# Design review: a nanobody against PduH

The target is the propanediol utilization protein PduH from Eubacteriales, and the sequence used may be one domain of it. The binder is a 116-residue nanobody (VHH), numbered sequentially along its chain, as is the target, with no antibody scheme applied. Nothing here is measured: every structure and outcome is a prediction.

Target sequence: MNASQIAMTKPTVHVLCSPDVPEKAFWQLLYGMEEEGIPCETWTKMEGDALSMAWEGAQASRLGVGVGMDGQDAVLHVSKFDFGQPLFRIPVRSAGQVRILGANAARLVKKLPLKPLEGR

Starting nanobody: EVQLVESGGGQVETGGSLRLSCQASGSDFDLYSFAWFRQRPGKEREFVATILRSSNYITYGSSVKGRFTISRDNAKSTVYLQMNSLKPEDTAVYYCYAERYLRGSWGQGTQVTVSS

In silico complex, binder last:
């Protein structure tokens, strides 16, 4: 694969959200990720919970990192982890923690130290 | 706001093929992810296929997997749905949907009718 083909299909962190995700939480996640400079793609899923969507996003992402968000939780997952054992699971309405979750998704990709999170 | 116009619908016999097009207007086509939905007579709108901005994430509804193919051409600002092996159950209005930052826009739809 030449450099031009690689540049045309930049890998991203996948963020899958249910329709009931609070808008504030969604933007806080994105702000956290953008502050760390890693691109993401977002999509609304009509089925699934935060855990299943985070795992699905991690499996599909060439960066191996996925986030799932529903009306209850935000979950950060890694493609090499077991389905039921995500890296972090936090309440979706904890906006400051959701921003840190986004930053940690990017830091995981960059192999930087993760910021502390409460919850899992 | 992106505006979407579907085309390519029509009448076709069982086993036939159609290709739907969704023309998007706007300079930001590359930033959107797209889906096709359909509404069969008397049913709620249902998911058909999704293609994300990077084209690395494509999914299909179970009833169309293996028969339908979604694709996008960023240079033409167009999303396609190739529909093969059509069945009468595929008769529906097909809608293009575009999403950016969880905010979506819908086209007005194109009718597909599959006769026995």
């Amino acid at each position: 694969m030449n450099a031009s083909q690689i540049a045309m299909t930049k890998p991203t962190v996948h963020v899958l959200c249910s329709p009931d995700v609070p808008e504030k939480a969604f933007w806080q996640l994105l702000y956290g990720m953008e502050e760390e400079g890693i691109p993401c793609e977002t999509w609304t899923k009509m089925e699934g919970d935060a855990l299943s969507m985070a795992w699905e996003g991690a499996q599909a992402s060439r960066l191996g990192v996925g986030v799932g968000m529903d009306g209850q939780d935000a979950v950060l997952h890694v493609s090499k982890f077991d389905f039921g054992q995500p890296l972090f699971r936090i309440p979706v309405r904890s906006a400051g923690q959701v921003r840190i979750l986004g930053a940690n998704a990017a830091r995981l990709v960059k192999k930087l130290p993760l910021k502390p999170l409460e919850g899992r | 706001e992106v505006q979407l116009v579907e085309s390519g619908g029509g009448q076709v016999e069982t086993g036939g093929s159609l290709r739907l097009s969704c023309q998007a207007s706007g300079s930001d086509f590359d930033l959107y992810s797209f889906a096709w939905f359909r509404q069969r007579p008397g049913k709620e709108r249902e998911f058909v296929a999704t293609i994300l901005r990077s084209s690395n994430y494509i999914t299909y509804g179970s009833s169309v997997k293996g028969r339908f193919t979604i694709s996008r051409d960023n240079a033409k600002s167009t999303v396609y749905l190739q529909m093969n092996s059509l069945k009468p159950e595929d008769t529906a209005v097909y809608y293009c949907y575009a999403e950016r930052y969880l905010r979506g826009s819908w086209g007005q739809g194109t009718q597909v009718t599959v006769s026995s």

The site centers on a strand of the target running from Glu41 to Thr44, with Trp43 exposed. On one side, a helix presents Glu23, Phe26, Trp27 and Leu30 to the nanobody's CDR3. On the other, the target's His14, Glu56 and Ala60 face CDR2. Each design mutates the working design, the best nanobody so far, and is compared with it.

## CDR3 along the central strand

The first design changes Tyr97 to His and Arg103 to Val, and it scores far below the starting nanobody. Tyr97 normally rests against the target's Trp43, while Arg103 forms a salt bridge with its Glu23. The variant cannot be placed reliably, so the smaller ring, the missing charge or both could be responsible.

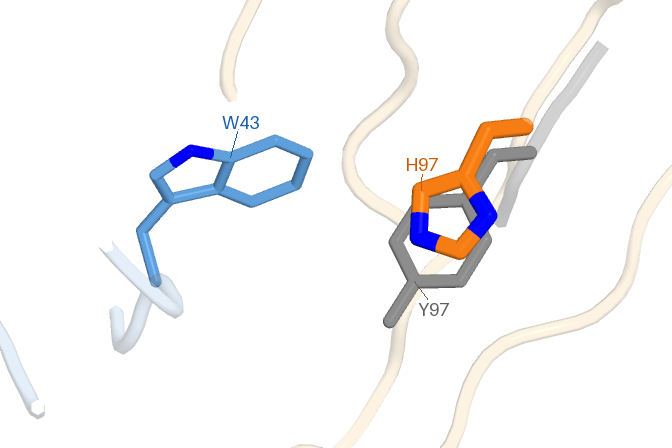
Tyr97 to His beside the target's Trp43, with the old side chain gray, the new one orange and target residues blue. Only one of the repeated predictions is pictured each time, with dashes for its possible hydrogen bonds; the discussion ignores those that don't recur across predictions.

Mutating Glu99 to His, with no other change, is predicted to weaken binding sharply. Glu99 lies against the target's Trp43 and Thr44 and hydrogen-bonds to both the backbone and side chain of Thr44. With histidine, no dependable binding mode emerges. A ring probably cannot reproduce the carboxylate's hydrogen-bonding geometry.

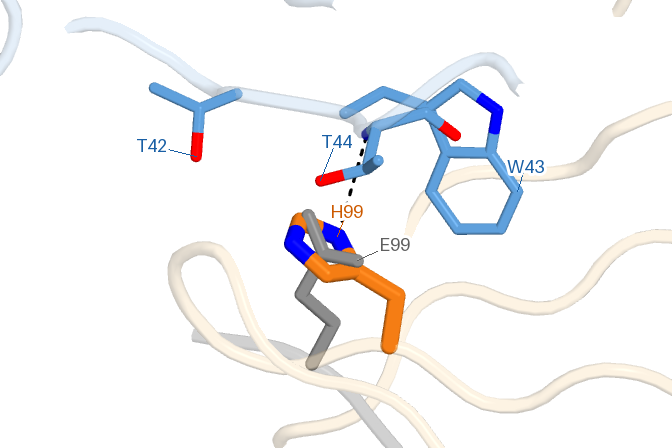
Glu99 to His, with the target's Thr42, Trp43 and Thr44.

## The CDR2 turn and the CDR3 tip

Ser55 to Gly, in CDR2, outperforms the starting nanobody in silico and becomes the working design. The serine has no steady target contact, and the glycine only grazes the target's Met1 and Ile6. Elsewhere, binder Arg53 gains a backbone hydrogen bond to the target's Glu41, and framework Arg72 meets Met1 through packing and a backbone hydrogen bond. Glycine's conformational freedom may let the turn settle against the strand.

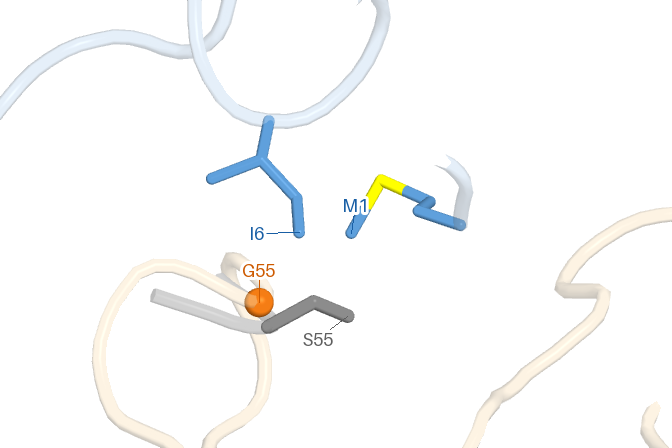
Ser55 to Gly, with the target's Met1 and Ile6.

With Ser54 to Gly and Tyr101 to Val, computed binding goes down steeply. Ser54 hydrogen-bonds to the target's Glu41 through backbone and side chain, and Tyr101 covers its Phe26, Trp27 and Leu30. The design gives up a hydroxyl and a broad aromatic surface together, and its position on the target becomes uncertain. Neither loss can be singled out.

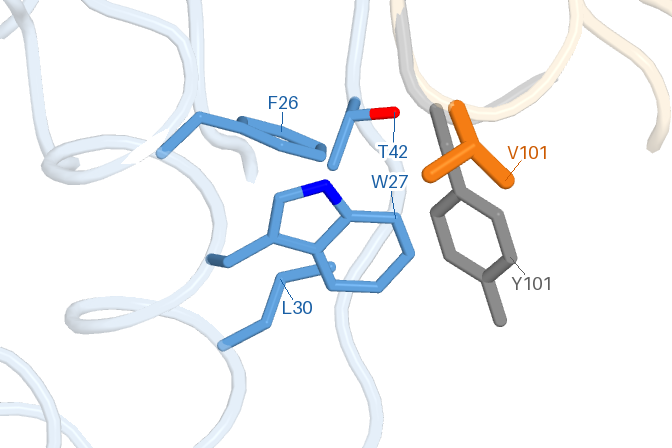
Tyr101 to Val, with the target's Phe26, Trp27, Leu30 and Thr42.

Arg103 to Lys scores about level with the working design and is not adopted. Lysine keeps the salt bridge to the target's Glu23, suggesting that either positive side chain serves. The backbone hydrogen bond from binder Arg72 to the target's Met1 disappears without evident cost.

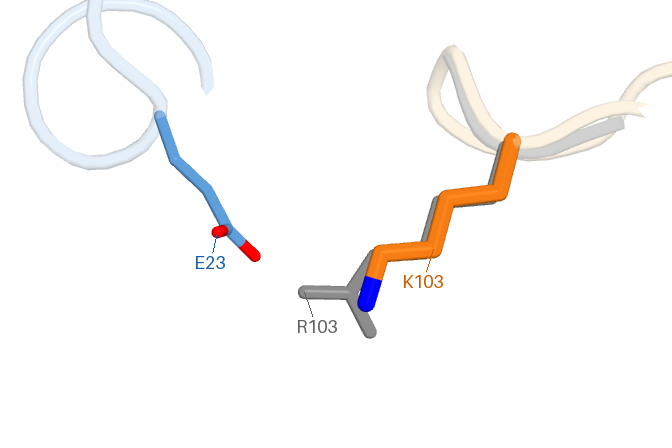
Arg103 to Lys, with the target's Glu23.

Leu102 to Ser comes out far behind in the prediction. Leucine sits against the target's Cys17 and Phe26. Serine still reaches Phe26 and adds a hydrogen bond to the target's Thr44, but loses Cys17. Since this is the only mutation, the likely lesson is that a new polar bond cannot replace nonpolar bulk at this spot.

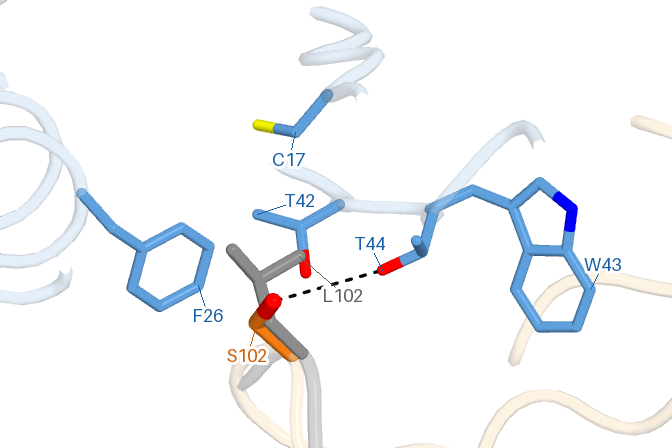
Leu102 to Ser, with the target's Cys17, Phe26, Trp43 and Thr44.

## CDR2 and its neighbors across the sheet

Leu52 to Phe together with Tyr57 to Phe leaves predicted binding essentially unchanged, and the working design stays. Phe52 keeps leucine's contacts with the target's Glu41 and Trp43 and adds His14. Phe57 stays on the target's His14 and Ala60 but lacks tyrosine's contact with Leu16 and hydrogen bond to Glu56. Binder Arg53 trades its backbone bond to Glu41 for a salt bridge, and binder Arg72 leaves the target's Met1. Both phenylalanines may be tolerated, or gains and losses may cancel.

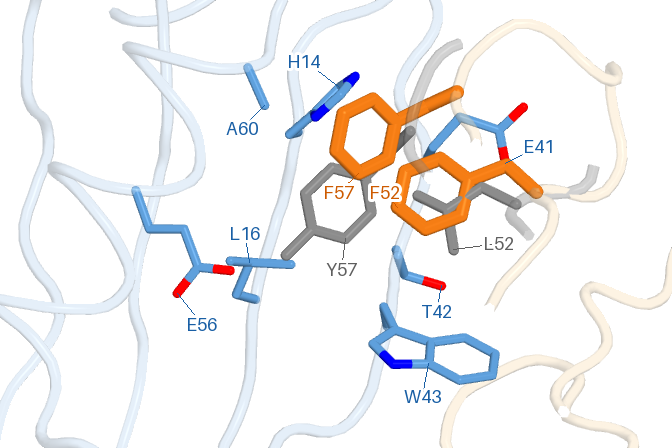
Tyr57 to Phe and Leu52 to Phe, with the target's His14, Leu16, Glu41, Trp43, Glu56 and Ala60.

The design carrying Phe34 to Tyr and Tyr57 to Ile underperforms heavily in silico. Either ring at CDR1 position 34 only brushes the target's Trp43. Ile57 touches the target's His14 and Glu41, abandoning Leu16, Glu56 and Ala60, and binder Arg53 loses its hydrogen bond to the backbone of the target's Cys40. The contacts point toward position 57, although an added hydroxyl at 34 could also disturb the nanobody's core.

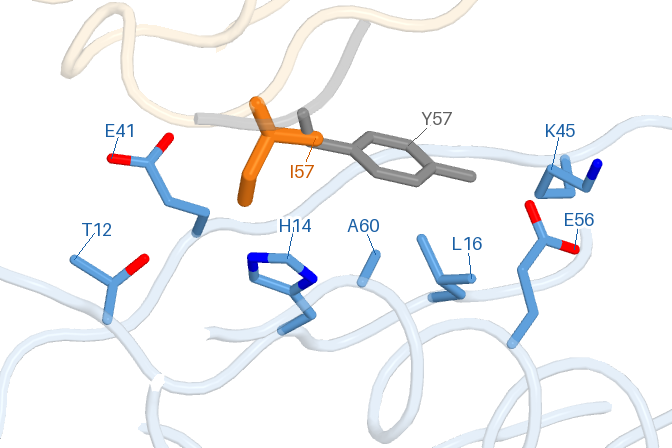
Tyr57 to Ile, with the target's His14, Leu16, Glu41, Glu56 and Ala60.

Pairing Leu52 to Ser with Tyr97 to His is predicted to weaken binding greatly. Both original side chains lean on the target's Trp43, and Leu52 also meets its Glu41. No trustworthy complex results, plausibly because smaller, more polar replacements leave the indole poorly covered. His97 again has a companion mutation, so its own effect remains unknown.

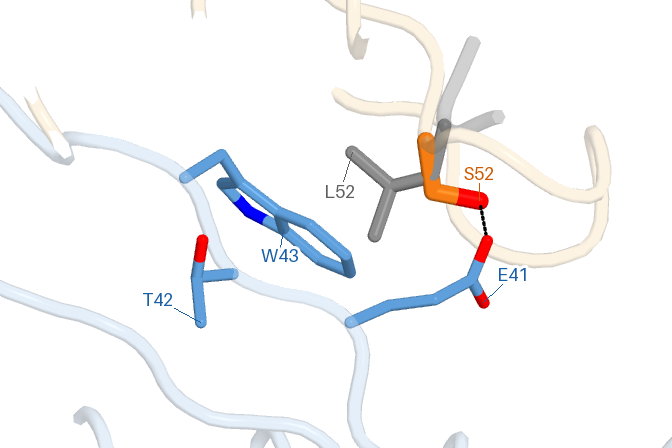
Leu52 to Ser, with the target's Glu41, Thr42 and Trp43.

Leu31 to Ile with Arg53 to Ala comes out ahead in the prediction, and both carry forward. Position 31 has no steady target contact before or after. Ala53 gives up arginine's packing against the target's Glu41 and its hydrogen bond to the Cys40 backbone, but keeps the backbone bond to Glu41. Binder Leu102 also picks up the target's Val21. The arginine side chain appears dispensable, though the contacts do not show which mutation brings the gain.

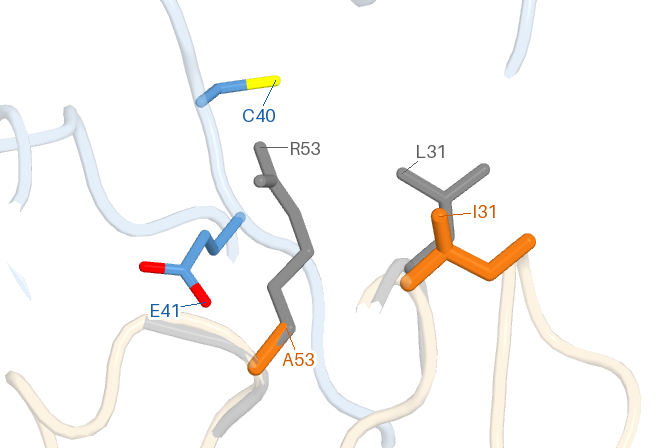
Arg53 to Ala and Leu31 to Ile, with the target's Cys40 and Glu41.

Thr50 to Trp plus Ser54 to Gln scores far below the new working design. Trp50 touches the target's Trp43, as threonine does, and binder Tyr57 joins it, but binder Ser33 and Ala35 lose that contact. Gln54 forfeits serine's hydrogen bonds to the target's Glu41 and only skims Thr9, while binder Asn56 lets go of the target's Lys10 backbone. The larger side chains may crowd an already close fit.

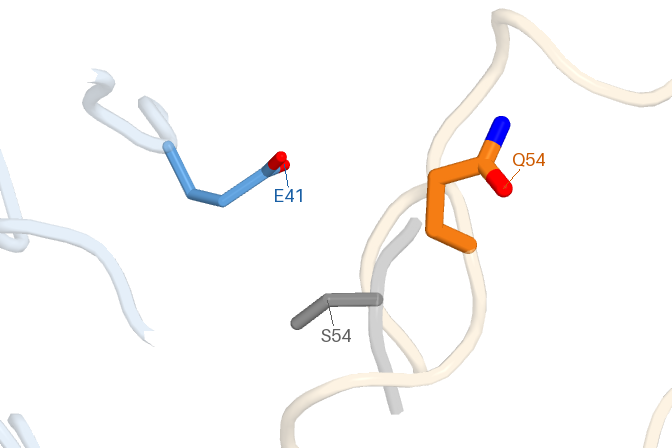
Ser54 to Gln, with the target's Glu41.

Computed binding drops a long way with Thr50 to Leu and Tyr57 to Arg. Leu50 still meets the target's Trp43. Arg57 keeps the target's His14 and Ala60 but loses Leu16 and the hydrogen bond to Glu56, despite a complementary charge. The nanobody shifts, taking its Leu52 off Trp43 and breaking its Ala53 bond to the target's Glu41. Either mutation could drive that movement.

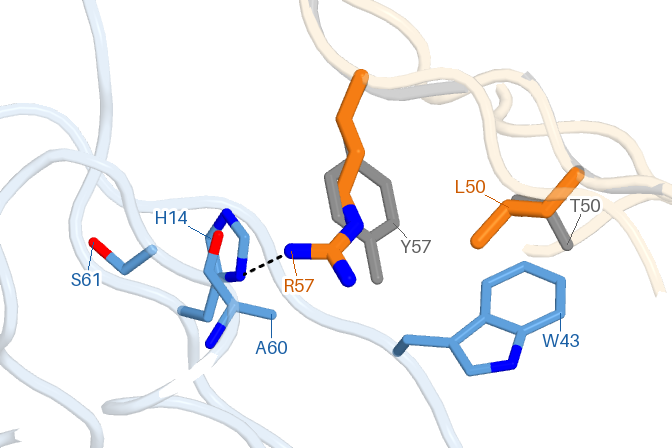
Tyr57 to Arg and Thr50 to Leu, with the target's His14, Trp43 and Ala60, the old binder laid onto the new pose.

Leu52 to Val with Tyr57 to Trp falls far behind in the prediction. The modelled placement is too uncertain to assign contacts. Valine may be too short to span the target's Glu41 and Trp43, and tryptophan may be too wide for tyrosine's place among its His14, Leu16 and Ala60.

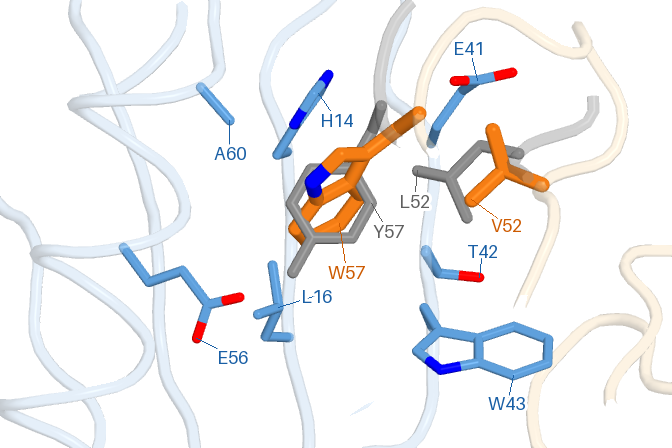
Tyr57 to Trp and Leu52 to Val, with the target's His14, Leu16, Glu41, Trp43, Glu56 and Ala60.

Changing Tyr57 to Met and Tyr97 to Val also underperforms by a wide margin in silico. Aromatic rings are removed from the target's His14 and Ala60 patch and from its Trp43 at once, and no convincing arrangement remains. Hydrophobic character alone seems insufficient at one or both positions.

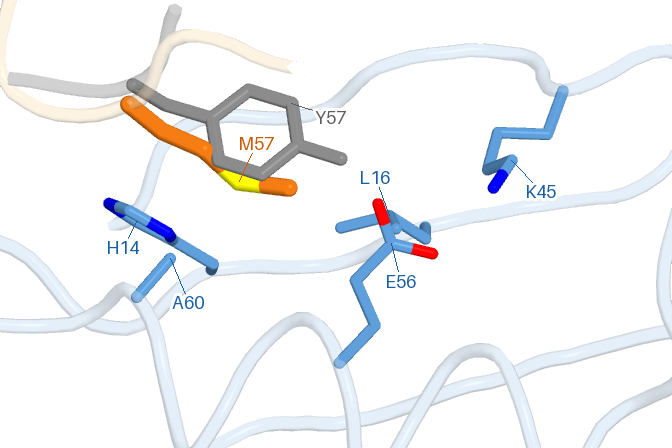
Tyr57 to Met, with the target's His14, Leu16, Lys45, Glu56 and Ala60.

## Polar contacts in CDR2 and CDR3

Phe34 to Met with Asn56 to Ser is predicted to strengthen binding greatly, and this becomes the working design. Met34 has no steady target contact, where phenylalanine has a marginal one with Trp43. Asn56 hydrogen-bonds to the target's Lys10 backbone and Arg62, whereas Ser56 bonds to its His14 and the backbone of Ala60.

Binder Ser33 also gains a hydrogen bond to the target's Thr42 backbone, binder Phe47 reaches Trp43, and binder Leu52 reaches His14. The shorter serine may let CDR2 sit closer, or methionine may adjust the nanobody from within. The credit belongs to the pair.

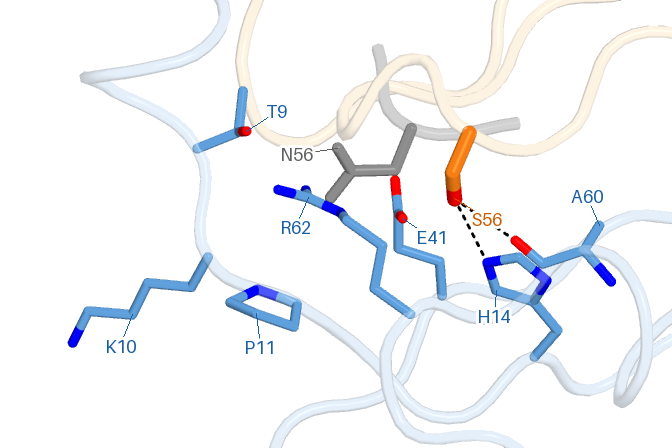
Asn56 to Ser, with the target's Lys10, His14, Ala60 and Arg62.

Tyr57 to Gln with Tyr101 to Ser scores far below that design. Tyr57 now lies against the target's Leu16, Glu56 and Ala60 and hydrogen-bonds to Lys45 and Glu56, while Tyr101 covers its Phe26, Trp27 and Leu30. The variant has no reliable placement, probably because these polar replacements cannot supply the rings' packing surface.

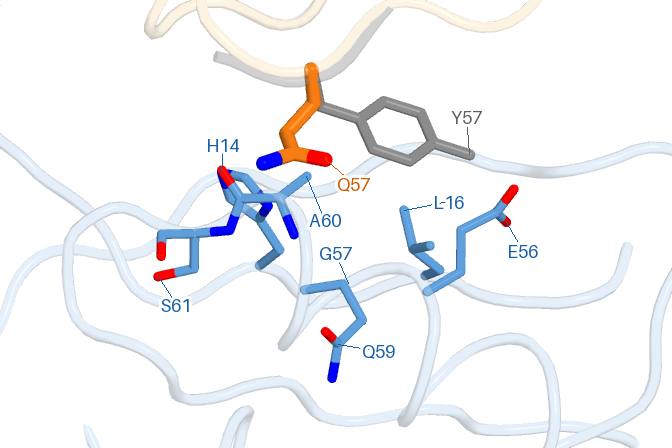
Tyr57 to Gln, with the target's His14, Leu16, Glu56 and Ala60, the variant laid onto the earlier design's pose.

With Ser54 to Pro and Tyr57 to Ser, computed binding goes down drastically, and the complex is poorly defined. Proline has neither a backbone NH nor a hydroxyl to offer the target's Glu41, and it constrains the turn. Serine at 57 retains a hydroxyl but lacks tyrosine's reach and ring. Either could account for the result.

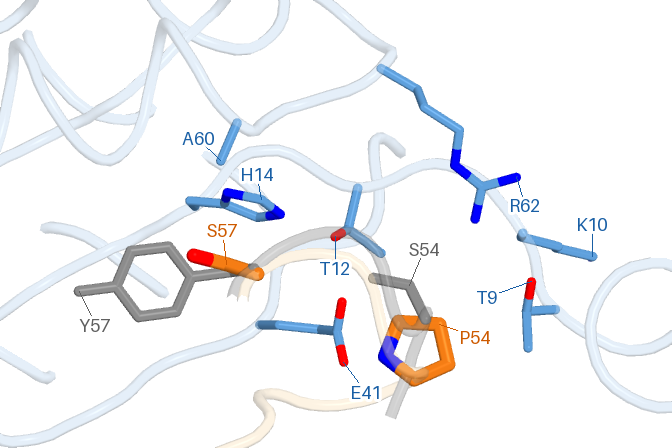
Tyr57 to Ser and Ser54 to Pro, with the target's His14, Glu41, Ala60 and Arg62, the variant laid onto the earlier design's pose.

Returning Ala53 to Arg while mutating Glu99 to Gln comes out far behind in the prediction. Arg53 keeps the backbone bond to the target's Glu41 and again lies against it. Gln99 preserves the packing on the target's Trp43 and Thr44 and the bond to the Thr44 backbone, but loses the bond to its side chain. The recently gained contacts of binder Ser33, Phe47 and Leu52 vanish, and new ones from binder Phe37 and Ser56 evidently do not compensate. A need for the carboxylate would fit the His99 result, but the restored arginine may share the cost.

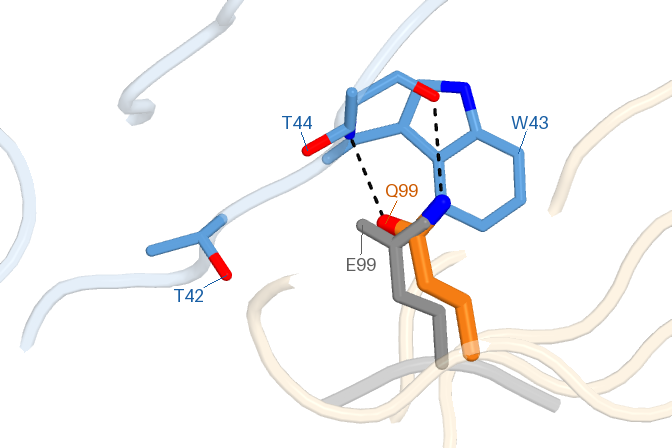
Glu99 to Gln, with the target's Thr42, Trp43 and Thr44.

Ser54 to Asn with Leu102 to Asp is predicted to weaken binding severely, leaving no credible placement. Leu102 sits among the target's Cys17, Val21, Glu23 and Phe26, so aspartate would put a negative charge in a largely nonpolar patch beside another acid. Asparagine may also fail to match serine's short reach to the target's Glu41.

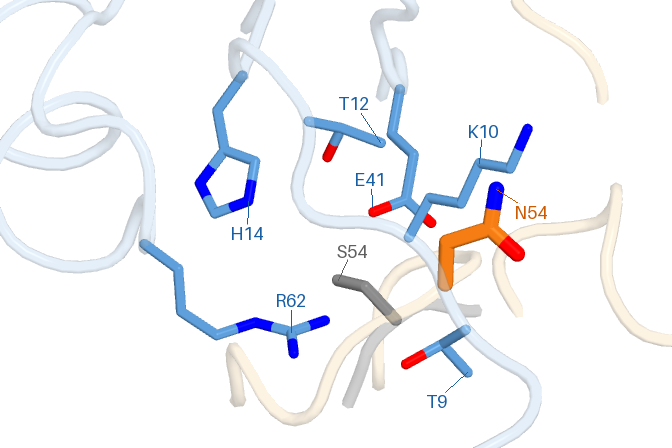
Ser54 to Asn, with the target's Thr12, His14, Glu41 and Arg62, the variant laid onto the earlier design's pose.

## The assembled interface

The best design carries Leu31 to Ile, Phe34 to Met, Arg53 to Ala, Ser55 to Gly and Asn56 to Ser. It scores far above the starting nanobody, with a confidently predicted interface.

Final nanobody: EVQLVESGGGQVETGGSLRLSCQASGSDFDIYSMAWFRQRPGKEREFVATILASGSYITYGSSVKGRFTISRDNAKSTVYLQMNSLKPEDTAVYYCYAERYLRGSWGQGTQVTVSS

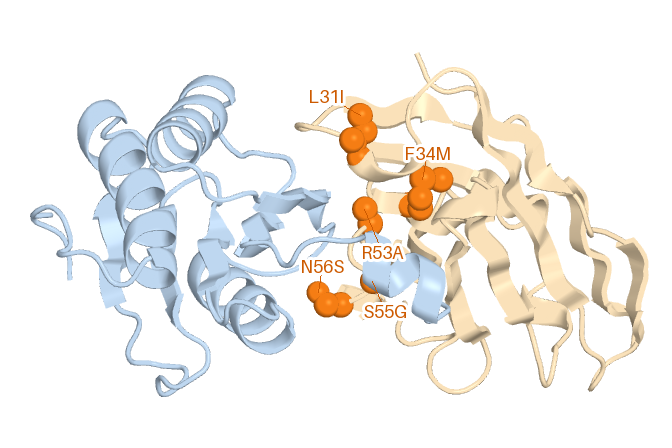
The whole final complex, with the target pale blue, the binder pale orange and side chains that differ from the start as orange spheres.

## What PduH wants from a binder

The predictions favor enclosing the target's Trp43 with binder Ser33, Ala35, Phe47, Thr50, Leu52, Tyr97 and Glu99. They also favor hydrogen bonds along the same strand: binder Ala53 and Ser54 to Glu41, Ser33 to Thr42, and Glu99 to Thr44.

At the target's helix, the preferred arrangement is aromatic Tyr101, nonpolar Leu102 and a positive charge at binder position 103, either Arg or Lys. Single mutations give the clearest support for keeping Glu99 and Leu102.

In CDR2, the predictions favor a compact turn with Ala53, Ser54, Gly55 and Ser56, alongside Ile31 and Met34 in CDR1. Of the retained mutations, only Gly55 is tested alone. Binder Tyr57 suits the patch around the target's Leu16, Glu56 and Ala60, and its only replacement in a design that holds level is Phe, paired with Phe52.

The predictions argue against a polar residue at binder position 102 and against histidine at 99. On the weaker evidence of paired mutations, avoid enlarging Thr50, shrinking Leu52, replacing Ser54, or giving up the tyrosine-sized rings at 57, 97 and 101.